The binder covers a mostly helical surface of the target, where glycines, alanines and leucines lie among acidic and basic side chains. The target is a carrier domain-containing protein from Planosporangium, and the sequence shown may be just one domain of it.

Target sequence: MSVRIAQEDLAVFLDAGAGLKIPVADLTPDAQFASLGVDSLAVLGLTAEIERRYHVKLTAEVTGSTSIAAFLRSVNEQLLAAA

Starting design, a 94-residue minibinder: SETEEMLEEIREELYETFRENGNRSKDSVLREILRIVFSDRYDTSREERQAIMAYLRRVKDGAGGGGNEDEELSEEEIARIIEELIEILRELMQ

The two are predicted to dock like this:
Amino acid sequence: MSVRIAQEDLAVFLDAGAGLKIPVADLTPDAQFASLGVDSLAVLGLTAEIERRYHVKLTAEVTGSTSIAAFLRSVNEQLLAAA
Amino acid sequence: SETEEMLEEIREELYETFRENGNRSKDSVLREILRIVFSDRYDTSREERQAIMAYLRRVKDGAGGGGNEDEELSEEEIARIIEELIEILRELMQ
Repeated sequence: MSVRIAQEDLAVFLDAGAGLKIPVADLTPDAQFASLGVDSLAVLGLTAEIERRYHVKLTAEVTGSTSIAAFLRSVNEQLLAAA
Repeated sequence: SETEEMLEEIREELYETFRENGNRSKDSVLREILRIVFSDRYDTSREERQAIMAYLRRVKDGAGGGGNEDEELSEEEIARIIEELIEILRELMQ
């Protein structure tokens, strides 16, 4: 069974990893991290929570211009490969 | 106590990690700290992890010139960060 995360999961990880409470409705596919107030340290905290939850090591080139869709695709590809 | 034993394990892992890696960039040090403290090896609460994140954000934004992300932290600065981290956890776990 492969694990896959969606916008609902991302909202939980942003809260747990960075203390950011972003409504799921705002996590649209084209939204960018910088426009949502997610800075580089918040991305590190978010990533660490995903790694903790799924026991993986993630590599990603995430910038403020990274979209929600691009981030989720990258993470889900890595989660599938780790299975 | 179980709390003090866990705190000592976290402390030892942090020092071991940075003993091996010498001088490191601020972002690299912060990432390694997050990976260790947020790992499932340690039973930390959401409140404790968020306090750690808030502290690390202050370190990232701190007096080191505000935004020189490539600046390396000295061994002394890393030790100071580690000891403050442990105190934050101890206060919350009482």

Every structure and every effect on binding described here comes from computation rather than experiment. Each round mutates the current lead, initially the starting design, and is judged against it. Mutations are carried forward only when they yield a new lead.

## Round 1: Position 42

Problem: What does tryptophan in place of Tyr42, in a binder loop, do?

Solution: The modelled interface is essentially unchanged. Tyrosine only grazes the target's Arg52, and the larger tryptophan ring finds no steady partner, so little is lost or gained.

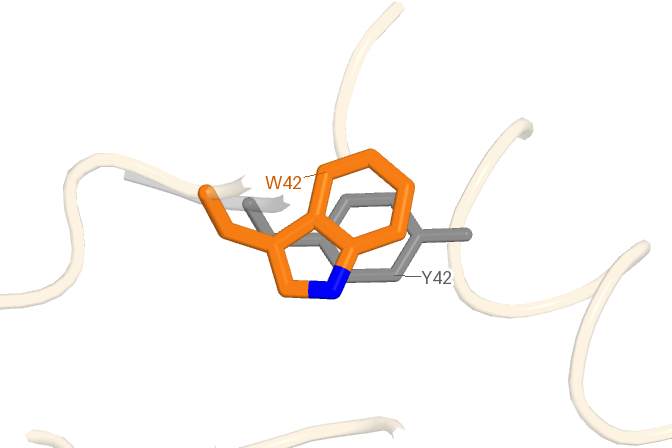
Tryptophan (orange) in place of Tyr42 (gray); target residues, blue in close-ups, are too distant to appear here. Dashes in these pictures mark polar contacts in a single prediction; the text counts only contacts that most of the models share.

## Round 2: Position 9

Problem: Does arginine in place of Glu9, a charge reversal in the binder's first helix, matter?

Solution: It is computed to be neutral. Neither side chain engages the target. Elsewhere, binder Arg35 is no longer near the like charge of target Lys57, with no evident benefit.

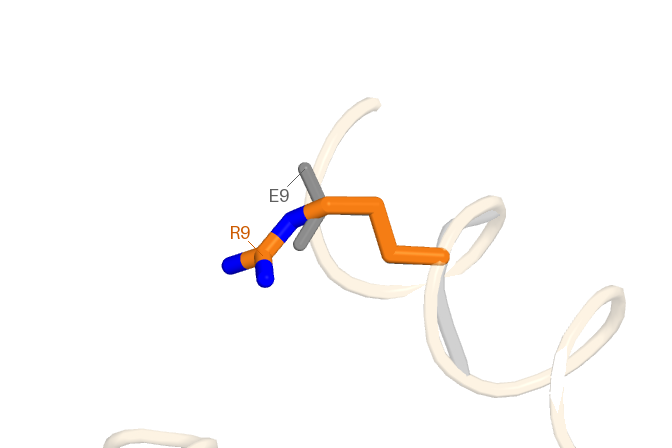
Arginine in place of Glu9, with the old binder overlaid on the new pose.

## Round 3: Positions 31 and 35

Problem: The binder's second helix receives tyrosine in place of Arg31 and histidine in place of Arg35. What follows?

Solution: Predicted binding stays about the same. Tyrosine rests against target Leu44, as arginine did. Histidine gives up both the packing and the like-charge encounter with target Lys57. Binder Met53 gains contact with target Ala18, while binder Asp40 loses its hold on target His55. These changes may offset one another.

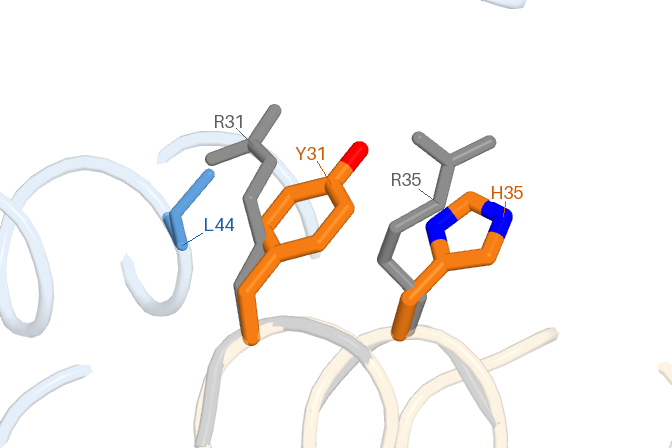
Tyrosine in place of Arg31 and histidine in place of Arg35, overlaid in the new pose with target Leu44.

## Round 4: Position 53

Problem: How does histidine in place of Met53, in the binder's third helix, fare?

Solution: The modelled interface improves, and this design becomes the current lead. Methionine lies against target Leu41 and Gly45. Histidine touches the target's Gly17, Ala18 and Leu41 and hydrogen bonds to the Leu41 backbone. Its ring probably suits this spot because it can both pack among small residues and satisfy a polar backbone group.

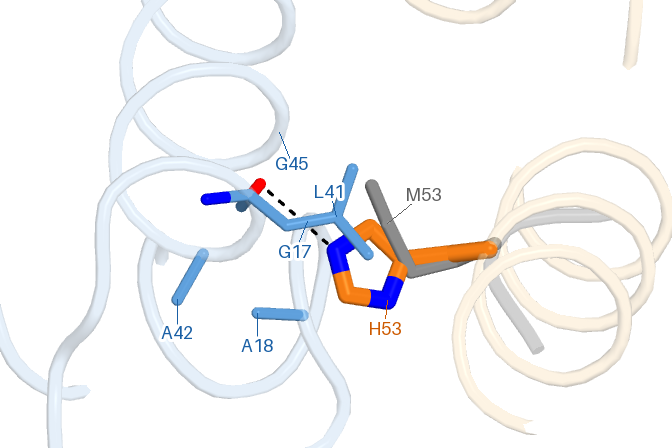
Histidine in place of Met53, with target Gly17, Ala18, Leu41, Ala42 and Gly45.

## Round 5: Position 49

Problem: What is the effect of tyrosine in place of Arg49, in the binder's third helix?

Solution: The variant is expected to be a much weaker binder. Arginine forms a salt bridge with target Glu49 and lies against target Arg52 despite their like charges. Uncharged tyrosine instead meets the target's Ala18, Gly19 and Leu20, hydrogen bonding to the Ala18 backbone. The pose shifts and, although new contacts form elsewhere, binder Phe38 parts from target Ala48 and Arg52. Arg49 appears to hold the binder in register.

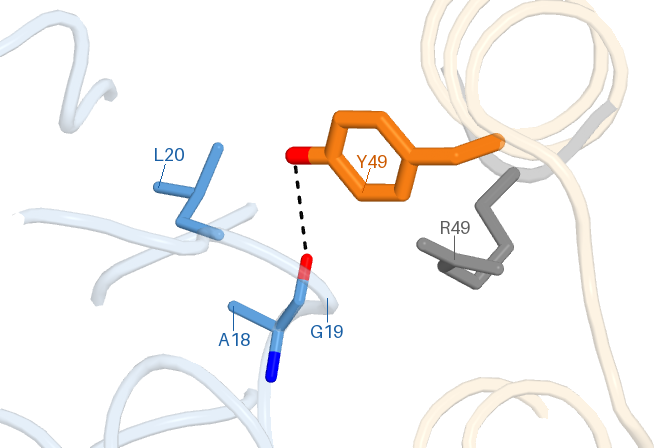
Tyrosine in place of Arg49, overlaid in the new pose with target Ala18, Gly19 and Leu20.

## Round 6: Position 43

Problem: Glutamate in place of Asp43 lengthens an acidic side chain in a binder loop. What results?

Solution: The computed effect is negligible. Aspartate only brushes target Arg52, and glutamate, despite its longer reach, makes no lasting contact.

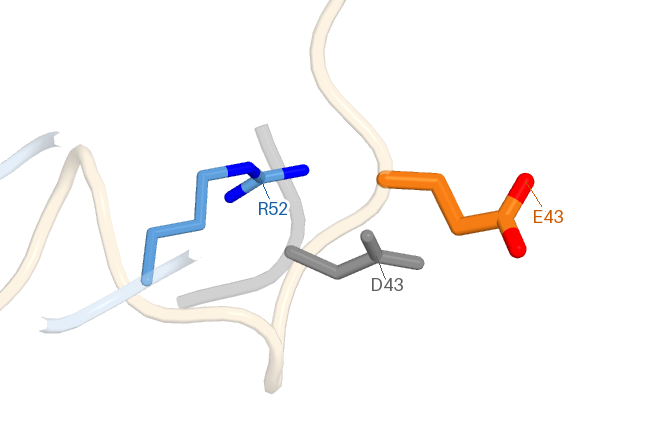
Glutamate in place of Asp43, with target Arg52.

## Round 7: Position 39

Problem: What happens with tyrosine in place of Ser39, just after the binder's second helix?

Solution: The mutation is computed to be unfavorable. Both residues hydrogen bond to target Arg52 through their own backbone, so the contacts do not explain the decline.

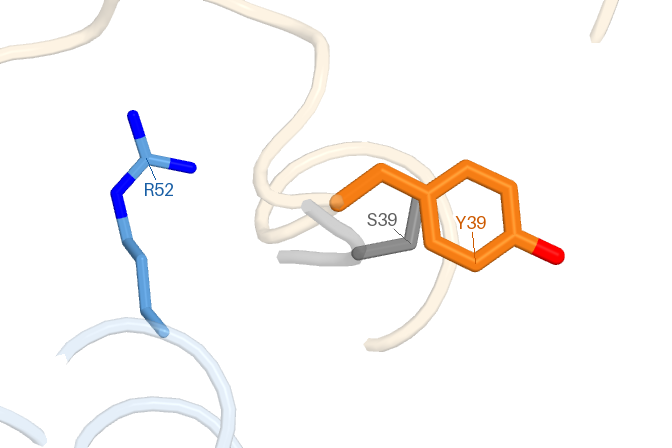
Tyrosine in place of Ser39, with target Arg52.

## Round 8: Positions 50 and 53

Problem: The binder's third helix takes asparagine in place of Gln50 and valine in place of His53. How does it fare?

Solution: The modelled interface deteriorates sharply. Glutamine's hydrogen bond to the target's Asp15 backbone and its contact with target Ala16 give way to a bond from asparagine to the target's Gly19 backbone. Valine still touches target Ala18 but loses target Gly17 and Leu41, including the backbone hydrogen bond. The shorter side chains may leave this patch underfilled, though their effects cannot be separated.

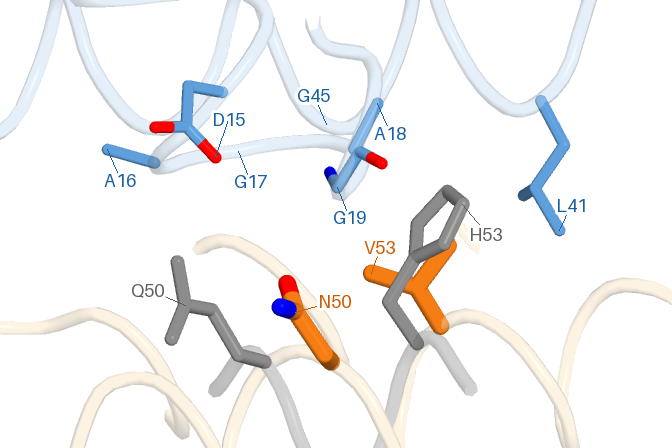
Asparagine in place of Gln50 and valine in place of His53, with target Asp15 through Gly19, Leu41 and Gly45.

## Round 9: Position 57

Problem: What comes of tryptophan in place of Arg57, in the binder's third helix?

Solution: The variant is expected to bind about as well as the current lead. Arginine pairs with the charge of target Asp39 and leans on target Leu41. In a different pose, tryptophan packs against both and hydrogen bonds to target Ser40, which plausibly compensates for the missing salt bridge.

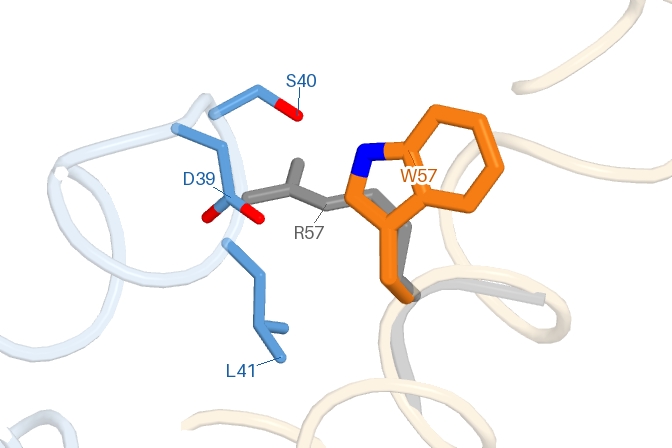
Tryptophan in place of Arg57, overlaid in the new pose with target Asp39, Ser40 and Leu41.

## Round 10: Positions 43 and 49

Problem: How does the binder respond to asparagine in place of Asp43, in a loop, with lysine in place of Arg49, in the third helix?

Solution: The pair is computed to be highly unfavorable. Asparagine loses only a glancing contact with target Arg52. Lysine keeps the positive charge but forms no salt bridge with target Glu49, merely skimming target Gly19. As in round 5, the pose shifts and binder Phe38 loses target Ala48 and Arg52. The resemblance suggests that arginine's reach and forked tip matter, although the lysine mutation is not tested alone.

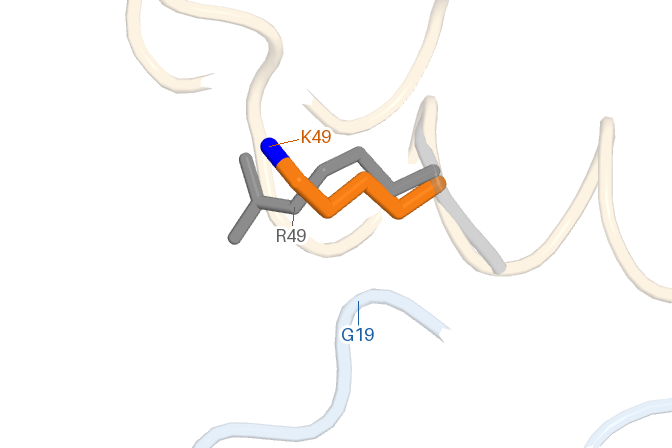
Lysine in place of Arg49, overlaid in the new pose with target Gly19.

## Round 11: Positions 53 and 62

Problem: Methionine in place of His53 restores the binder's starting residue, alongside alanine in place of Gly62 in a loop. What is the outcome?

Solution: This design is expected to be a weaker binder. Methionine retains target Ala18 and Leu41 but loses target Gly17 and the backbone hydrogen bond. A new salt bridge from binder Lys60 to target Asp39 does not make up the difference. Position 62 has no steady contact either way, so together with round 4 this points to the loss of histidine.

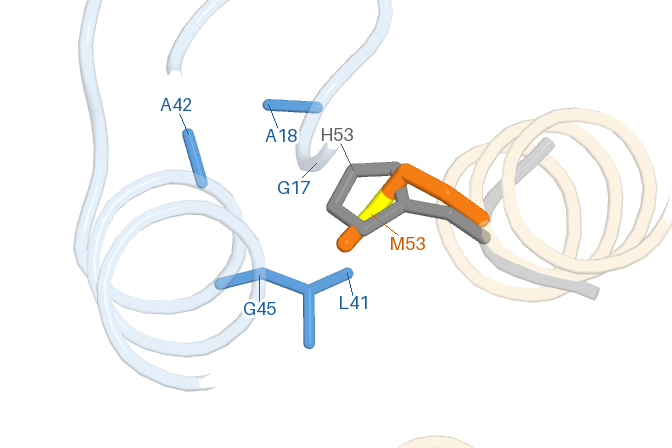
Methionine in place of His53, with target Gly17, Ala18, Leu41, Ala42 and Gly45.

## Round 12: Positions 46 and 53

Problem: What do lysine in place of Arg46 and isoleucine in place of His53 do in the binder's third helix?

Solution: The modelled interface deteriorates. Lysine keeps arginine's contact with target Ala16 and adds a salt bridge to target Asp15. Isoleucine covers the same target residues as histidine, but its side chain cannot hydrogen bond. Packing alone therefore seems insufficient at position 53, though lysine may share the responsibility.

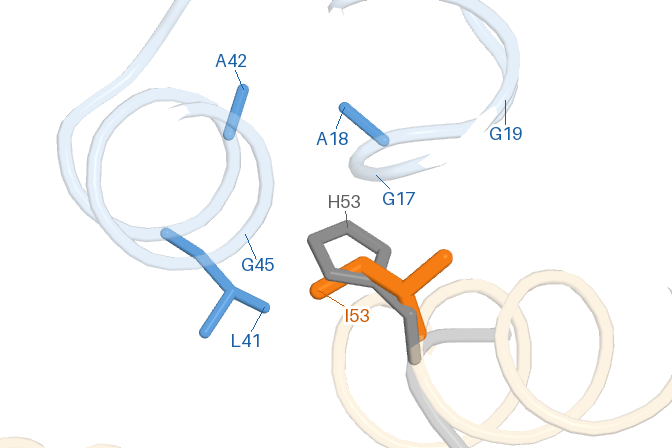
Isoleucine in place of His53, with target Gly17 through Gly19, Leu41, Ala42 and Gly45.

## Round 13: Position 50

Problem: What follows from leucine in place of Gln50, in the binder's third helix?

Solution: The variant is expected to be a much stronger binder and becomes the current lead. Glutamine bonds to the target's Asp15 backbone and touches target Ala16, whereas leucine settles over target Gly17, Ala18 and Gly19. Such small residues let a nonpolar side chain approach closely, which probably explains the gain. Binder Leu30 also reaches target Leu41, while the backbones of binder Ser39 and Tyr42 release target Arg52.

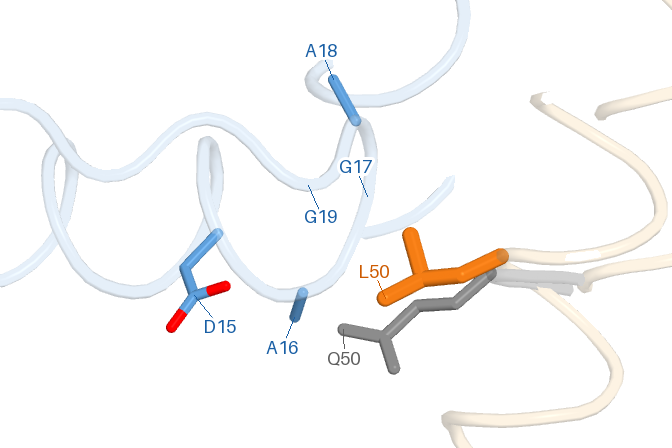
Leucine in place of Gln50, with target Asp15 through Gly19.

## Round 14: Positions 46 and 53

Problem: With Leu50 now in the binder, how do lysine in place of Arg46 and methionine in place of His53 fare?

Solution: Together they are computed to be strongly unfavorable. Lysine preserves the salt bridge to target Asp15 and the contact with target Ala16. Methionine still touches target Leu41 but loses its backbone hydrogen bond and target Ala18. Binder Leu50 also slips off target Gly17, and binder Arg35 loses its bond to the target's Leu58 backbone. Removing histidine is the likelier cause, but neither mutation is isolated here.

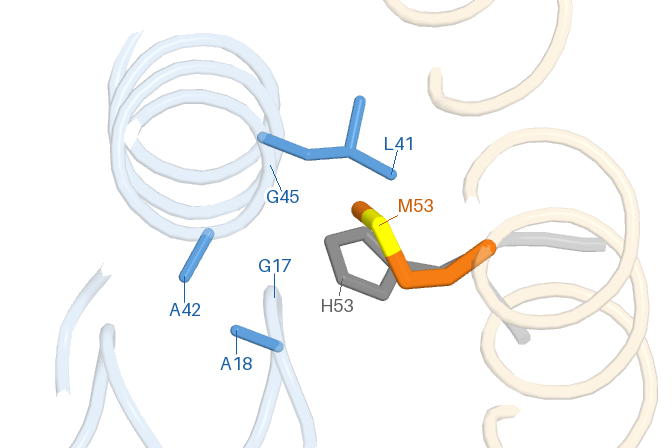
Methionine in place of His53, with target Gly17, Ala18, Leu41, Ala42 and Gly45.

## Round 15: Positions 32 and 40

Problem: The binder receives asparagine in place of Glu32, in the second helix, and proline in place of Asp40, in the following loop. What happens?

Solution: The modelled interface improves, and both mutations enter the current lead. Position 32 has no steady target contact before or after. Aspartate touches and hydrogen bonds to target His55, while proline nestles against both target Arg52 and His55. Proline may help by packing and by stiffening the loop, but the credit cannot be divided between the mutations.

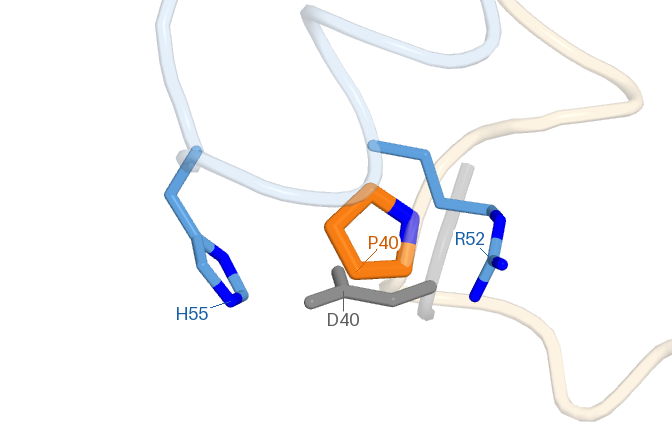
Proline in place of Asp40, with target Arg52 and His55.

## Round 16: Position 34

Problem: What does glutamine in place of Leu34, in the binder's second helix, do?

Solution: A far weaker binder is expected. Leucine makes a nonpolar contact with target Leu44. Glutamine instead touches target Leu41 and bonds to its backbone. Binder Leu30 loses target Leu41, and binder Arg35 loses its salt bridge to target Glu51 and its contact with target Lys57. New hydrogen bonds, including those from the binder's loop to target Arg52, apparently cannot replace the hydrophobic packing.

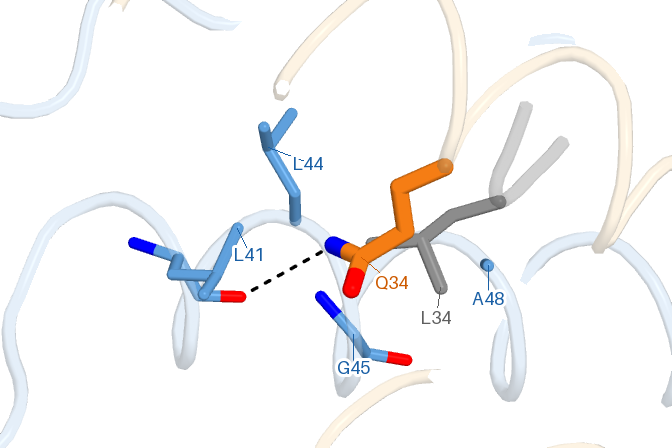
Glutamine in place of Leu34, with target Leu41, Leu44, Gly45 and Ala48.

## Round 17: Position 57

Problem: How does leucine in place of Arg57, in the binder's third helix, fare?

Solution: The modelled interface deteriorates markedly. Leucine keeps the contact with target Leu41 but forfeits the salt bridge to target Asp39. Tryptophan also lacks that bridge in round 9, on an earlier lead, yet it reaches target Asp39 and Ser40. This position seems to need some hold on that polar edge.

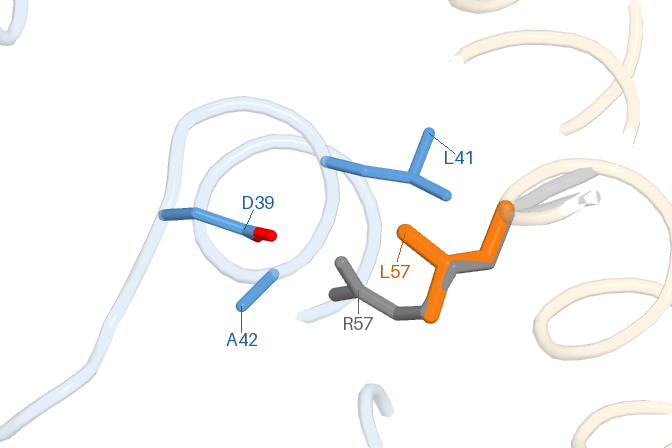
Leucine in place of Arg57, with target Asp39, Leu41 and Ala42.

## Round 18: Position 27

Problem: What is the effect of glutamate in place of Asp27, in the binder's second helix?

Solution: Predicted binding hardly moves. Both acids sit at the fringe of target Leu44, whose nonpolar side chain offers a carboxylate no partner.

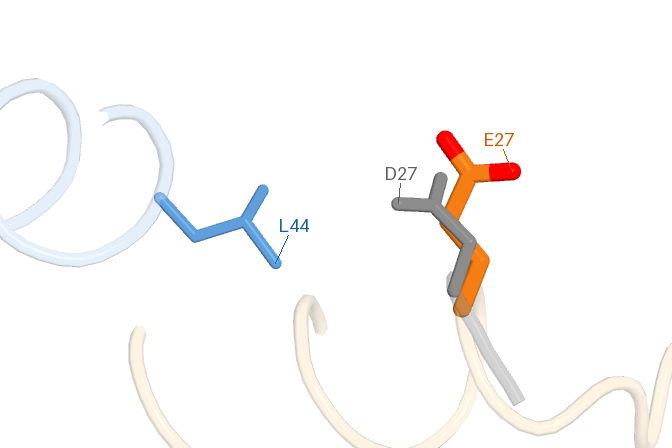
Glutamate in place of Asp27, with target Leu44.

## Round 19: Position 48

Problem: Alanine in place of Glu48 removes a charge from the binder's third helix. What results?

Solution: The mutation is computed to be about neutral. Neither residue steadily contacts the target, and binder Leu50 loses touch with target Gly19 at no apparent cost.

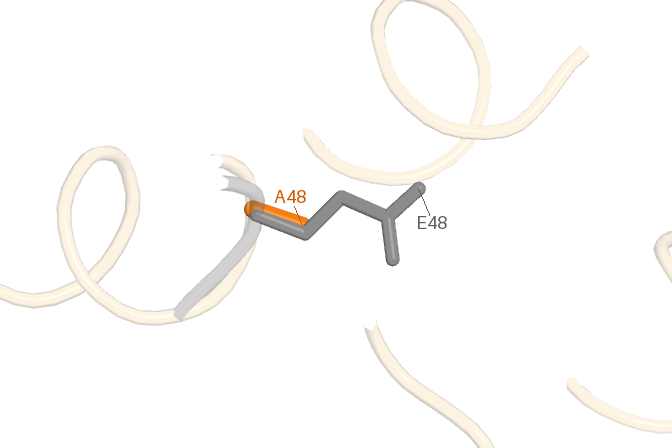
Alanine in place of Glu48, with no target residue near enough to show.

## The final design

The best design comes from round 15 and carries Asn32, Pro40, Leu50 and His53. It is expected to be a much stronger binder than the starting design, and its interface is predicted with confidence.

Final sequence: SETEEMLEEIREELYETFRENGNRSKDSVLRNILRIVFSPRYDTSREERLAIHAYLRRVKDGAGGGGNEDEELSEEEIARIIEELIEILRELMQ

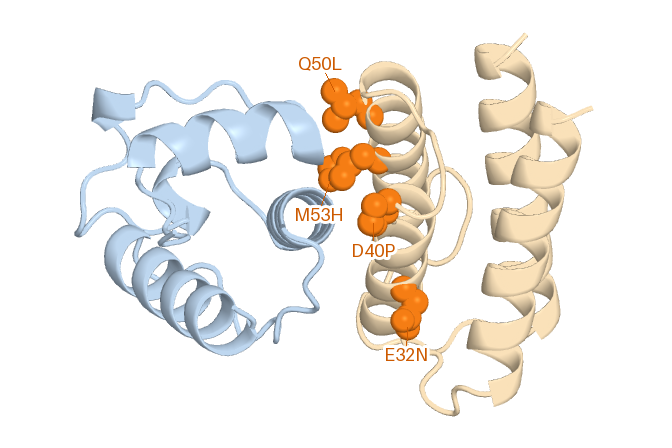
The final complex, with the target pale blue, the binder pale orange and side chains that differ from the start as orange spheres.

The predictions favor a binder with close nonpolar packing at its center: Leu50 over the target's Gly17 to Gly19, Leu34 against target Leu44, and supporting contacts from binder Leu30 and Phe38. At position 53 they favor histidine, which combines packing with a hydrogen bond to the target's Leu41 backbone.

Around this center, they favor Arg49 paired with target Glu49 and Arg57 paired with target Asp39, with tryptophan tolerated at position 57. Binder Arg35 and Arg46 bridge to target Glu51 and Asp15, and binder Pro40 rests on target Arg52 and His55, though none of these is tested alone.

The models argue against tyrosine at positions 39 and 49, glutamine at 34 and leucine at 57, and probably also against lysine at 49 and purely nonpolar side chains at 53. Single mutations at positions with little or no target contact make no appreciable predicted difference.